Q: The target is the pentacotripeptide-repeat region of a PRORP domain-containing protein from Phaseolus angularis.

Target sequence: MLRLFQWASTQPNYSAHPSIFHELLGQLGRVGSVDSMLSLLNQMHSSACPVDESTFLIFLETYANFELHAEINIVIHLMEHDFALKPRTRFYNVALNLLVKANKLKLVETLHSKIVTDGVTPDVSTFIILIRALCKAH

Starting minibinder: SSKKLSKAERRAEFKRSLERIADFLEETLKEQGDEYSEEDYDELVEALAWLRAKAAELDDDDDDDDDDDDDDDESFHAFPSLAEKLEAYAA

This is the structural model for those sequences.
């Protein structure tokens, strides 16, 4: 697995394919190897491989699966400041839903405020998740 | 370490939370409502009406609740029916 990636990265015309990185990130995420995931993300960045919202969704899922819910804010900070990516509606819905399911309702309020401040367009799912969080808090 | 809020404080906090979501939803419908499907738009309008009505109910109960013998279960039971309705939609 890593051997195929190492072989491909040595090719003279190797252009960075996000799908290969995303597959490796997913496999590292299933075992909770967050330090290796961050190293691979930095390798994507230094190789001029496009990094997009789908890349960071893999980190969200990993952090939630390993109960690293407060660290989701670190992911958003990394997206915005190191990769110049503004999270959109789908990203926020995934993050909100993970936090509501884990009963992390104070973190939901933080993301709700950020959605409003950033001017992100909510959809029906966004409002359903926020109302569910409110009902769980009260 | 948990801070206990009075019944009146909890009611006021819940009312503010309902209104915050309602305000956000209403603004969204005003600025981007025509980007939703008709079905989604109608459901958001229904949710907005529910949020506003629920917040108004909290105003109605602010004075005569000294010792009615309710054992304070009544107002909290309304929340599960909304959650069931909205969960059915999300499924």
């Amino acid at each position: 697995m890593l051997r195929l990636f190492q072989w491909a990265s040595t090719q003279p015309n190797y252009s960075a394919h996000p799908s290969i990185f995303h597959e490796l990130l997913g496999q590292l995420g299933r075992v909770g190897s967050v330090d290796s995931m961050l190293s691979l993300l930095n390798q994507m960045h230094s190789s001029a491989c496009p990094v997009d919202e789908s890349t960071f969704l893999i980190f969200l899922e990993t952090y939630a699966n390993f109960e690293l819910h407060a660290e989701i804010n670190i992911v958003i900070h990394l997206m915005e400041h190191d990769f110049a990516l503004k999270p959109r509606t789908r990203f926020y819905n995934v993050a909100l839903n993970l936090l509501v399911k884990a009963n992390k309702l104070k973190l939901v309020e933080t993301l709700h405020s950020k959605i409003v401040t950033d001017g992100v367009t909510p959809d029906v799912s966004t409002f359903i998740i926020l109302i569910r969080a409110l009902c769980k808090a009260h | 370490s948990s801070k206990k809020l009075s019944k009146a404080e909890r009611r006021a906090e819940f009312k503010r939370s309902l209104e915050r979501i309602a305000d956000f939803l209403e603004e969204t419908l005003k600025e981007q409502g025509d980007e939703y499907s008709e079905e989604d738009y109608d459901e958001l309008v229904e949710a907005l009406a529910w949020l506003r009505a629920k917040a108004a109910e909290l105003d109605d109960d602010d004075d005569d609740d000294d010792d009615d013998d309710d054992d304070d279960d009544e107002s909290f039971h309304a929340f599960p029916s909304l959650a069931e309705k909205l969960e059915a939609y999300a499924a």

All structures and outcomes discussed here are computed predictions, not laboratory measurements.

What happens when the binder's glutamate 87 changes to tyrosine?

A: The variant ranks far lower than the start. Glu87, in helix 4, has no lasting contact with the target, and with tyrosine there the binder cannot be placed reliably. A charged side chain becomes a bulky aromatic one, but the contacts do not explain why that costs so much.

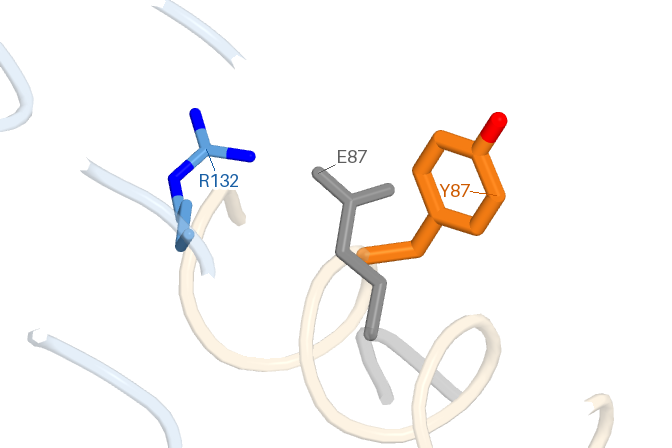
Glutamate 87 to tyrosine is shown near target Arg132, with the old side chain gray, the new one orange and the target blue. These views use one predicted model apiece and draw its polar contacts as dashes; a bond that most other predictions lack is treated as absent in the text.

Q: What about leucine 18 to isoleucine?

A: This is predicted to be neutral, so the start remains the current lead. Either side chain reaches from helix 1 to target Leu134, as might be expected of two similarly sized hydrophobic residues. Binder Ser17 loses its own contact with Leu134 at no apparent cost.

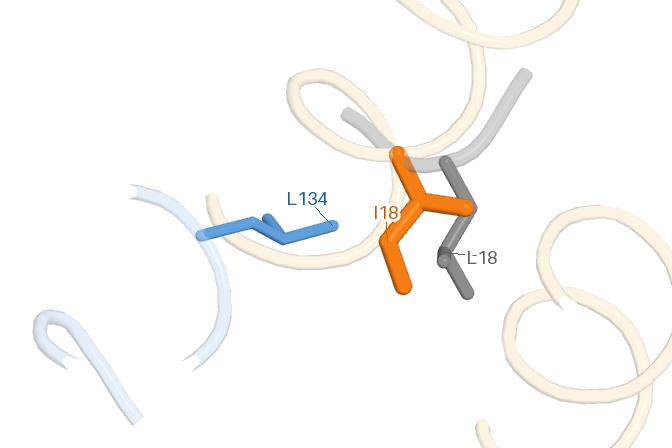
Leucine 18 to isoleucine is shown beside target Leu134.

Q: How does threonine 28 to leucine fare?

A: It is expected to hurt badly. Thr28 of helix 1 rests against target Pro122, while the variant has no dependable docked arrangement. Leucine is longer and lacks the hydroxyl, so it may crowd a spot suited to a small residue.

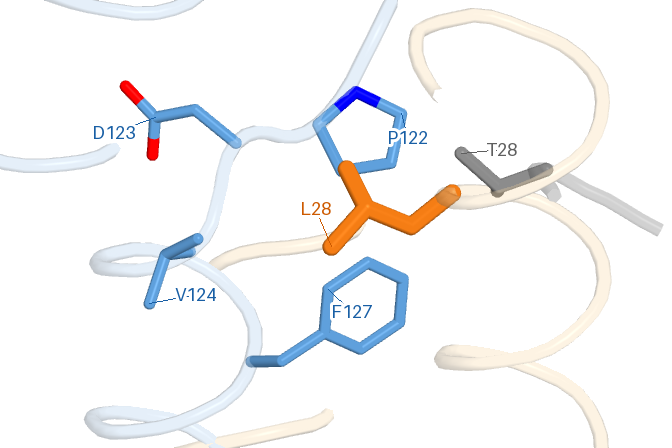
Threonine 28 to leucine is overlaid on the earlier design's pose, with target Pro122, Asp123, Val124 and Phe127.

Q: And tyrosine 36 to histidine?

A: The predicted effect is strongly negative. From a binder loop, Tyr36 forms a hydrogen bond to the backbone of target Pro122. With histidine, the binder's placement becomes uncertain. Histidine can also donate a hydrogen bond, but it may be too short to span this gap.

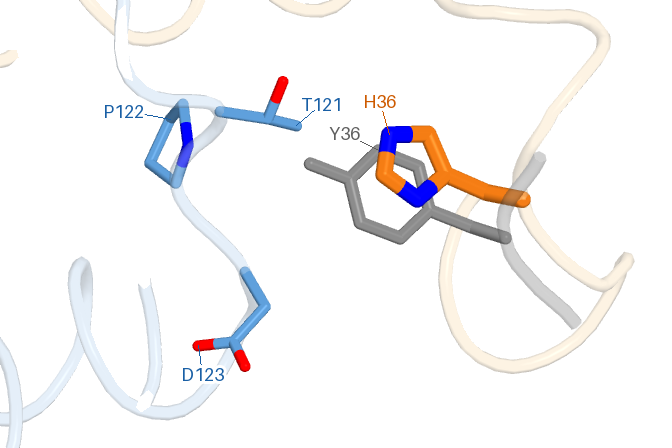
Tyrosine 36 to histidine appears with target Thr121, Pro122 and Asp123.

Q: What does phenylalanine 24 to leucine do?

A: It is predicted to destabilize the complex greatly. The ring of Phe24, on helix 1, lies among target His112, Ile115, Val116, Pro122 and Phe127. The variant yields no trustworthy complex to inspect, but leucine, though hydrophobic, probably lacks the size and flat face to cover this broad patch.

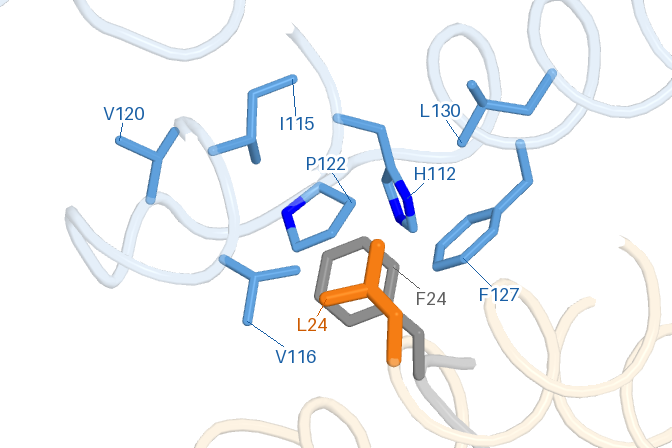
Phenylalanine 24 to leucine is shown among target residues including His112, Ile115, Val116, Pro122 and Phe127.

Q: How about aspartate 40 to isoleucine?

A: That variant ranks much lower. Asp40, in helix 2, touches target Val124. Isoleucine might seem a natural partner for valine, yet the binder no longer has a convincing position on the target. Perhaps this site needs a polar side chain or cannot fit a bulkier, branched one.

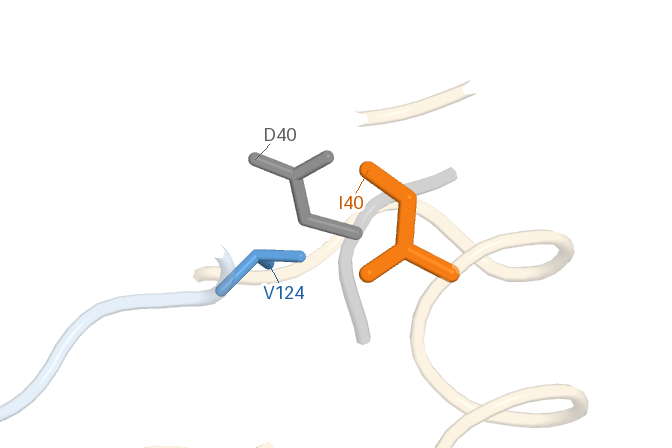
Aspartate 40 to isoleucine is shown next to target Val124.

Q: What comes of pairing phenylalanine 24 to tyrosine with aspartate 60 to glycine?

A: The pair is predicted to be highly beneficial, and this variant becomes the current lead. Tyr24 retains the ring's contacts with target His112, Val116, Pro122 and Phe127, though not Ile115. Its hydroxyl may suit the partly polar surroundings, but no new hydrogen bond appears. Position 60, in helix 2, makes no consistent target contact before or after. Tyrosine is the change at the interface, but neither is tested alone, so the credit belongs to the pair.

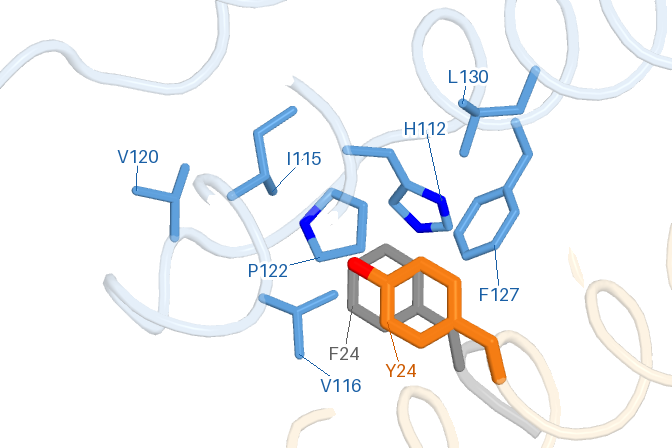
Phenylalanine 24 to tyrosine is shown among target residues including His112, Val116, Pro122 and Phe127.

Q: On that background, what about glutamate 13 to lysine?

A: It is expected to help, and Lys13 joins the current lead. Glu13 of helix 1 touches target His138, whereas lysine has no regular partner on the target. The contacts therefore do not explain the gain. Reversing the charge might improve longer-range electrostatics or interactions within the binder.

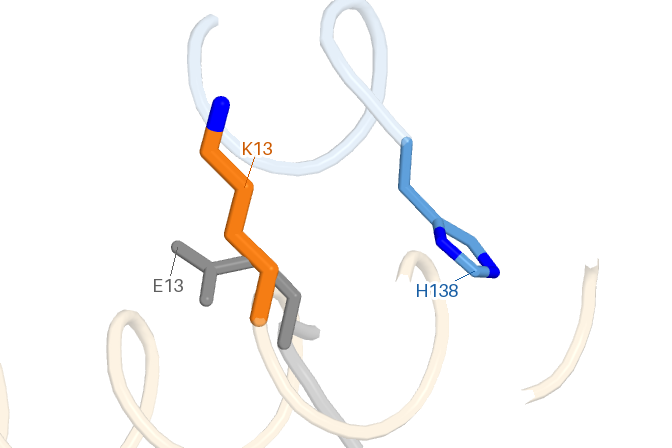
Glutamate 13 to lysine appears with target His138.

Q: What is the result of proline 80 to leucine?

A: The variant ranks far below the current lead. Pro80, in helix 4, does not steadily touch the target, yet replacing it leaves the docking in doubt. One possible reason is that proline's rigid ring shapes the beginning of this helix and so positions the interface residues farther along it.

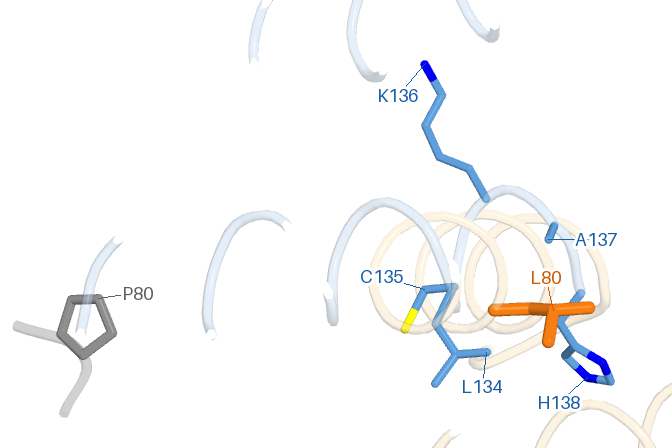
Proline 80 to leucine is overlaid on the earlier design's pose, with target residues Leu134 through His138.

Q: And phenylalanine 76 to lysine?

A: The predicted effect is negligible, and the change is not kept. Neither residue engages the target from this site in helix 3, which may be why exchanging an aromatic ring for a charge matters so little.

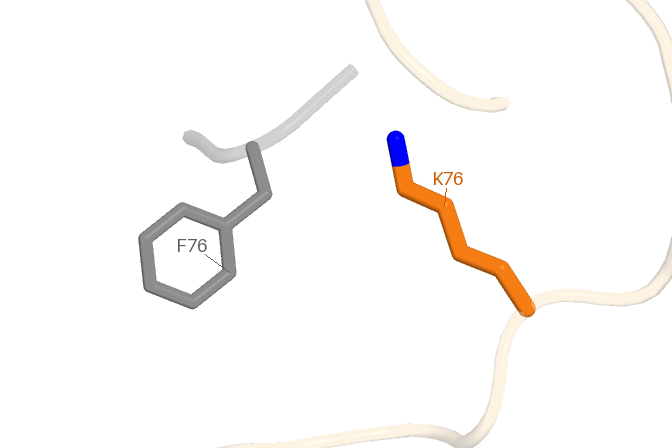
Phenylalanine 76 to lysine is shown with the old binder laid onto the new pose and no target residue close enough to draw.

Q: How does glutamine 32 to arginine compare?

A: It ranks about level with the current lead, which keeps glutamine. Gln32 of helix 1 lies against target Thr121 and hydrogen-bonds to it. Arginine preserves both interactions and adds a hydrogen bond to the backbone of target Gly119. The cost of ordering a longer, flexible side chain may offset that bond.

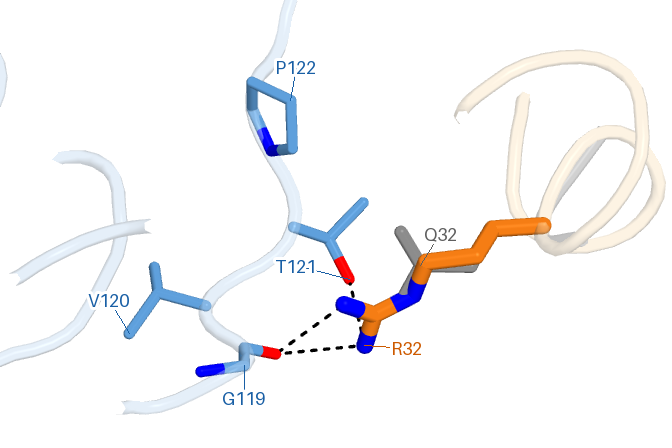
Glutamine 32 to arginine is shown with target Gly119, Val120, Thr121 and Pro122.

Q: What happens with isoleucine 21 to leucine?

A: This is predicted to stabilize the complex, and it is carried forward. In the preceding lead, Ile21 of helix 1 meets target Phe127 and Leu130. Leu21 keeps those and also reaches Ile131 and Leu134. Leucine branches farther from the backbone, which plausibly fits this hydrophobic face better. The gain comes even though binder Phe14 loses contact with target Cys135, and binder Leu18 with target Leu134.

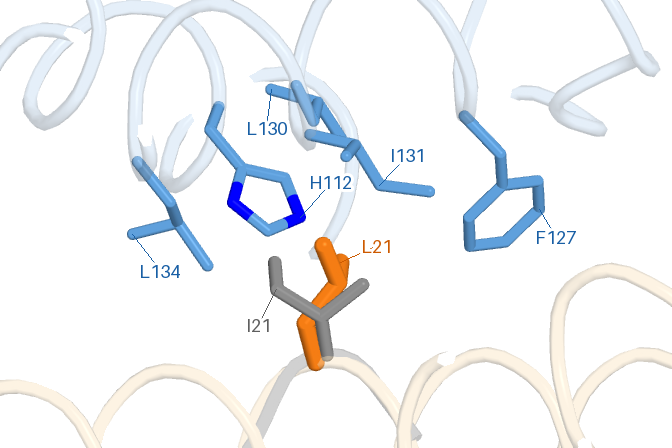
Isoleucine 21 to leucine is shown among target His112, Phe127, Leu130, Ile131 and Leu134.

Q: With Leu21 in place, what does phenylalanine 76 to lysine do?

A: Again it is predicted to be neutral, so Phe76 stays. Position 76 still has no persistent target contact with either side chain.

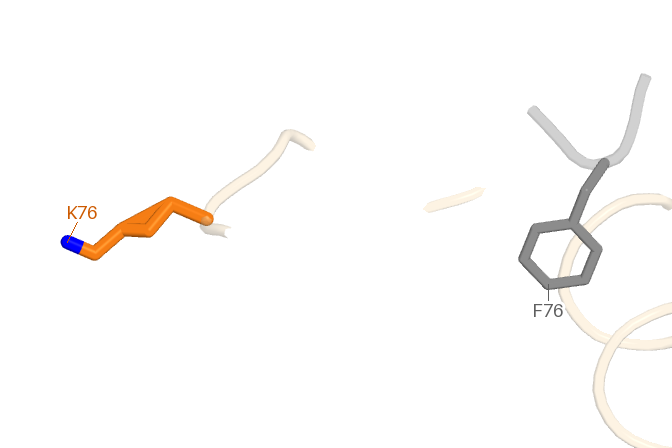
Phenylalanine 76 to lysine appears with the old binder superposed on the new pose and no target residue in drawing range.

Q: And glutamine 32 to arginine on this background?

A: The ranking hardly moves, and the current lead stands. Arg32 again adds the bond to the backbone of target Gly119 while holding on to Thr121. An extra hydrogen bond need not improve predicted binding, since both partners could otherwise bond to water.

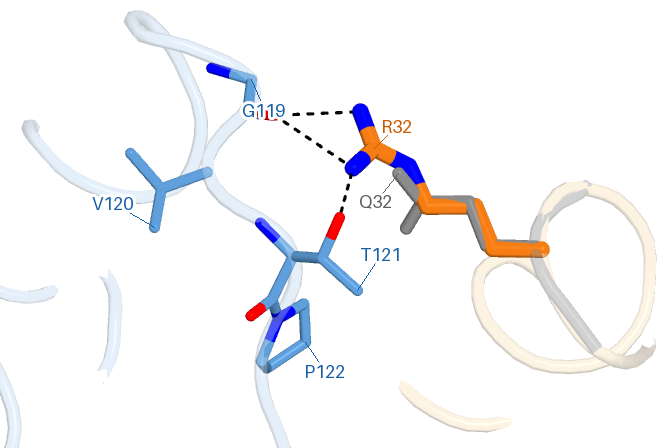
Glutamine 32 to arginine appears beside target residues Gly119 through Pro122.

Q: What if glutamine 32 to arginine comes with phenylalanine 79 to methionine?

A: Together they are expected neither to help nor to hurt, and neither is adopted. Arg32 makes the same contacts with target Gly119 and Thr121. Position 79, in a binder loop, has no sustained target contact as either residue. Since arginine alone is neutral, methionine seems to matter little too.

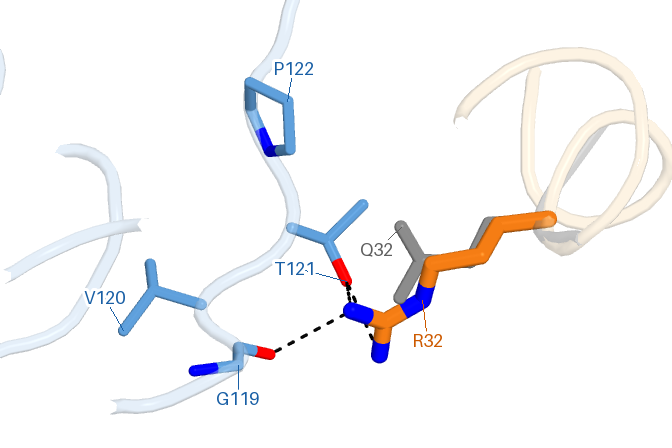
Glutamine 32 to arginine is shown in the paired variant, with target Gly119, Val120, Thr121 and Pro122.

Q: How about tyrosine 36 to phenylalanine together with proline 80 to leucine?

A: The combination is predicted to be severely deleterious. In the current lead, Tyr36 touches target Thr121 and bonds to the backbone of Pro122, while Pro80 has no stable target partner. The variant cannot be positioned with any certainty. Phenylalanine lacks the hydroxyl for that bond, but Leu80 alone is already very damaging in an earlier lead, so the share due to Phe36 is unknown.

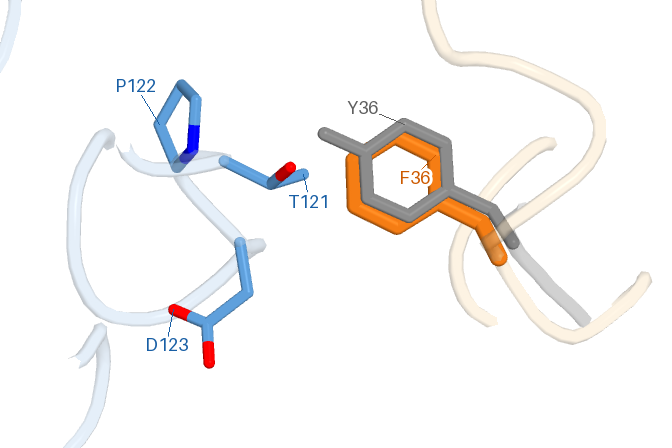
Tyrosine 36 to phenylalanine is shown with target Thr121, Pro122 and Asp123.

Q: What does lysine 30 to arginine do?

A: It ranks about the same as the current lead and is left out. This helix 1 position keeps its positive charge and forms no lasting target contact either way, consistent with so little effect.

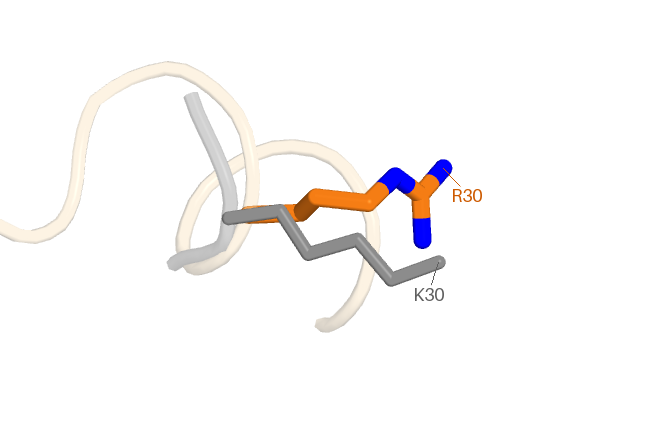
Lysine 30 to arginine is shown with no target residue near enough to draw.

Q: And phenylalanine 76 to lysine combined with phenylalanine 79 to methionine?

A: The predicted effect is neutral, leaving the current lead unchanged. Neither position engages the target before or after. Elsewhere, binder Phe14 and Tyr89 gain contacts with target Cys135, without a noticeable benefit.

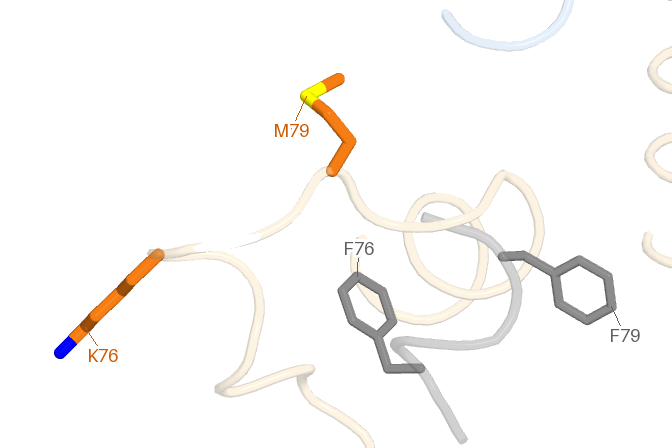
Phenylalanine 76 to lysine and phenylalanine 79 to methionine are shown with the old binder laid onto the new pose and no target residue close enough to draw.

Q: Which design is best overall?

A: It is the one combining phenylalanine 24 to tyrosine, aspartate 60 to glycine, glutamate 13 to lysine and isoleucine 21 to leucine. It ranks far higher than the start, and its interface is predicted with confidence.

Final sequence: SSKKLSKAERRAKFKRSLERLADYLEETLKEQGDEYSEEDYDELVEALAWLRAKAAELDGDDDDDDDDDDDDDESFHAFPSLAEKLEAYAA

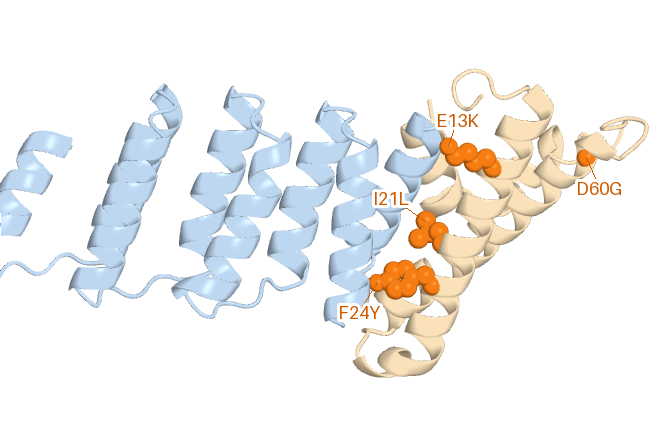
The whole final complex is shown with the target pale blue, the binder pale orange and side chains that differ from the start as orange spheres.

Q: What does this target want from a binder?

A: The predictions favor well-fitted hydrophobic coverage of target Val124, Phe127, Ile128, Leu130, Ile131 and Leu134. On binder helix 1, that means leucine over isoleucine at 21, supported by Phe14 and Leu25, and an aromatic ring at 24 that also reaches target His112, Val116 and Pro122. Binder Leu44, Trp50 and Leu51 in helix 2 and Leu82, Leu86 and Tyr89 in helix 4 extend the coverage, though no variant tests them.

Along the target loop around Thr121 and Pro122, the predictions favor a small threonine at binder position 28, a hydrogen-bonding glutamine or arginine at 32, and tyrosine at 36 to reach the backbone. Lysine is preferred to glutamate at 13, while Gly60 is supported only alongside Tyr24. The changes tried at 18, 30, 76 and 79 make little difference.

The binder changes to avoid are leucine at 24, 28 or 80, histidine at 36, isoleucine at 40 and tyrosine at 87. Added hydrophobicity alone does not ensure better predicted binding, and a residue without a direct target contact is not necessarily free to change.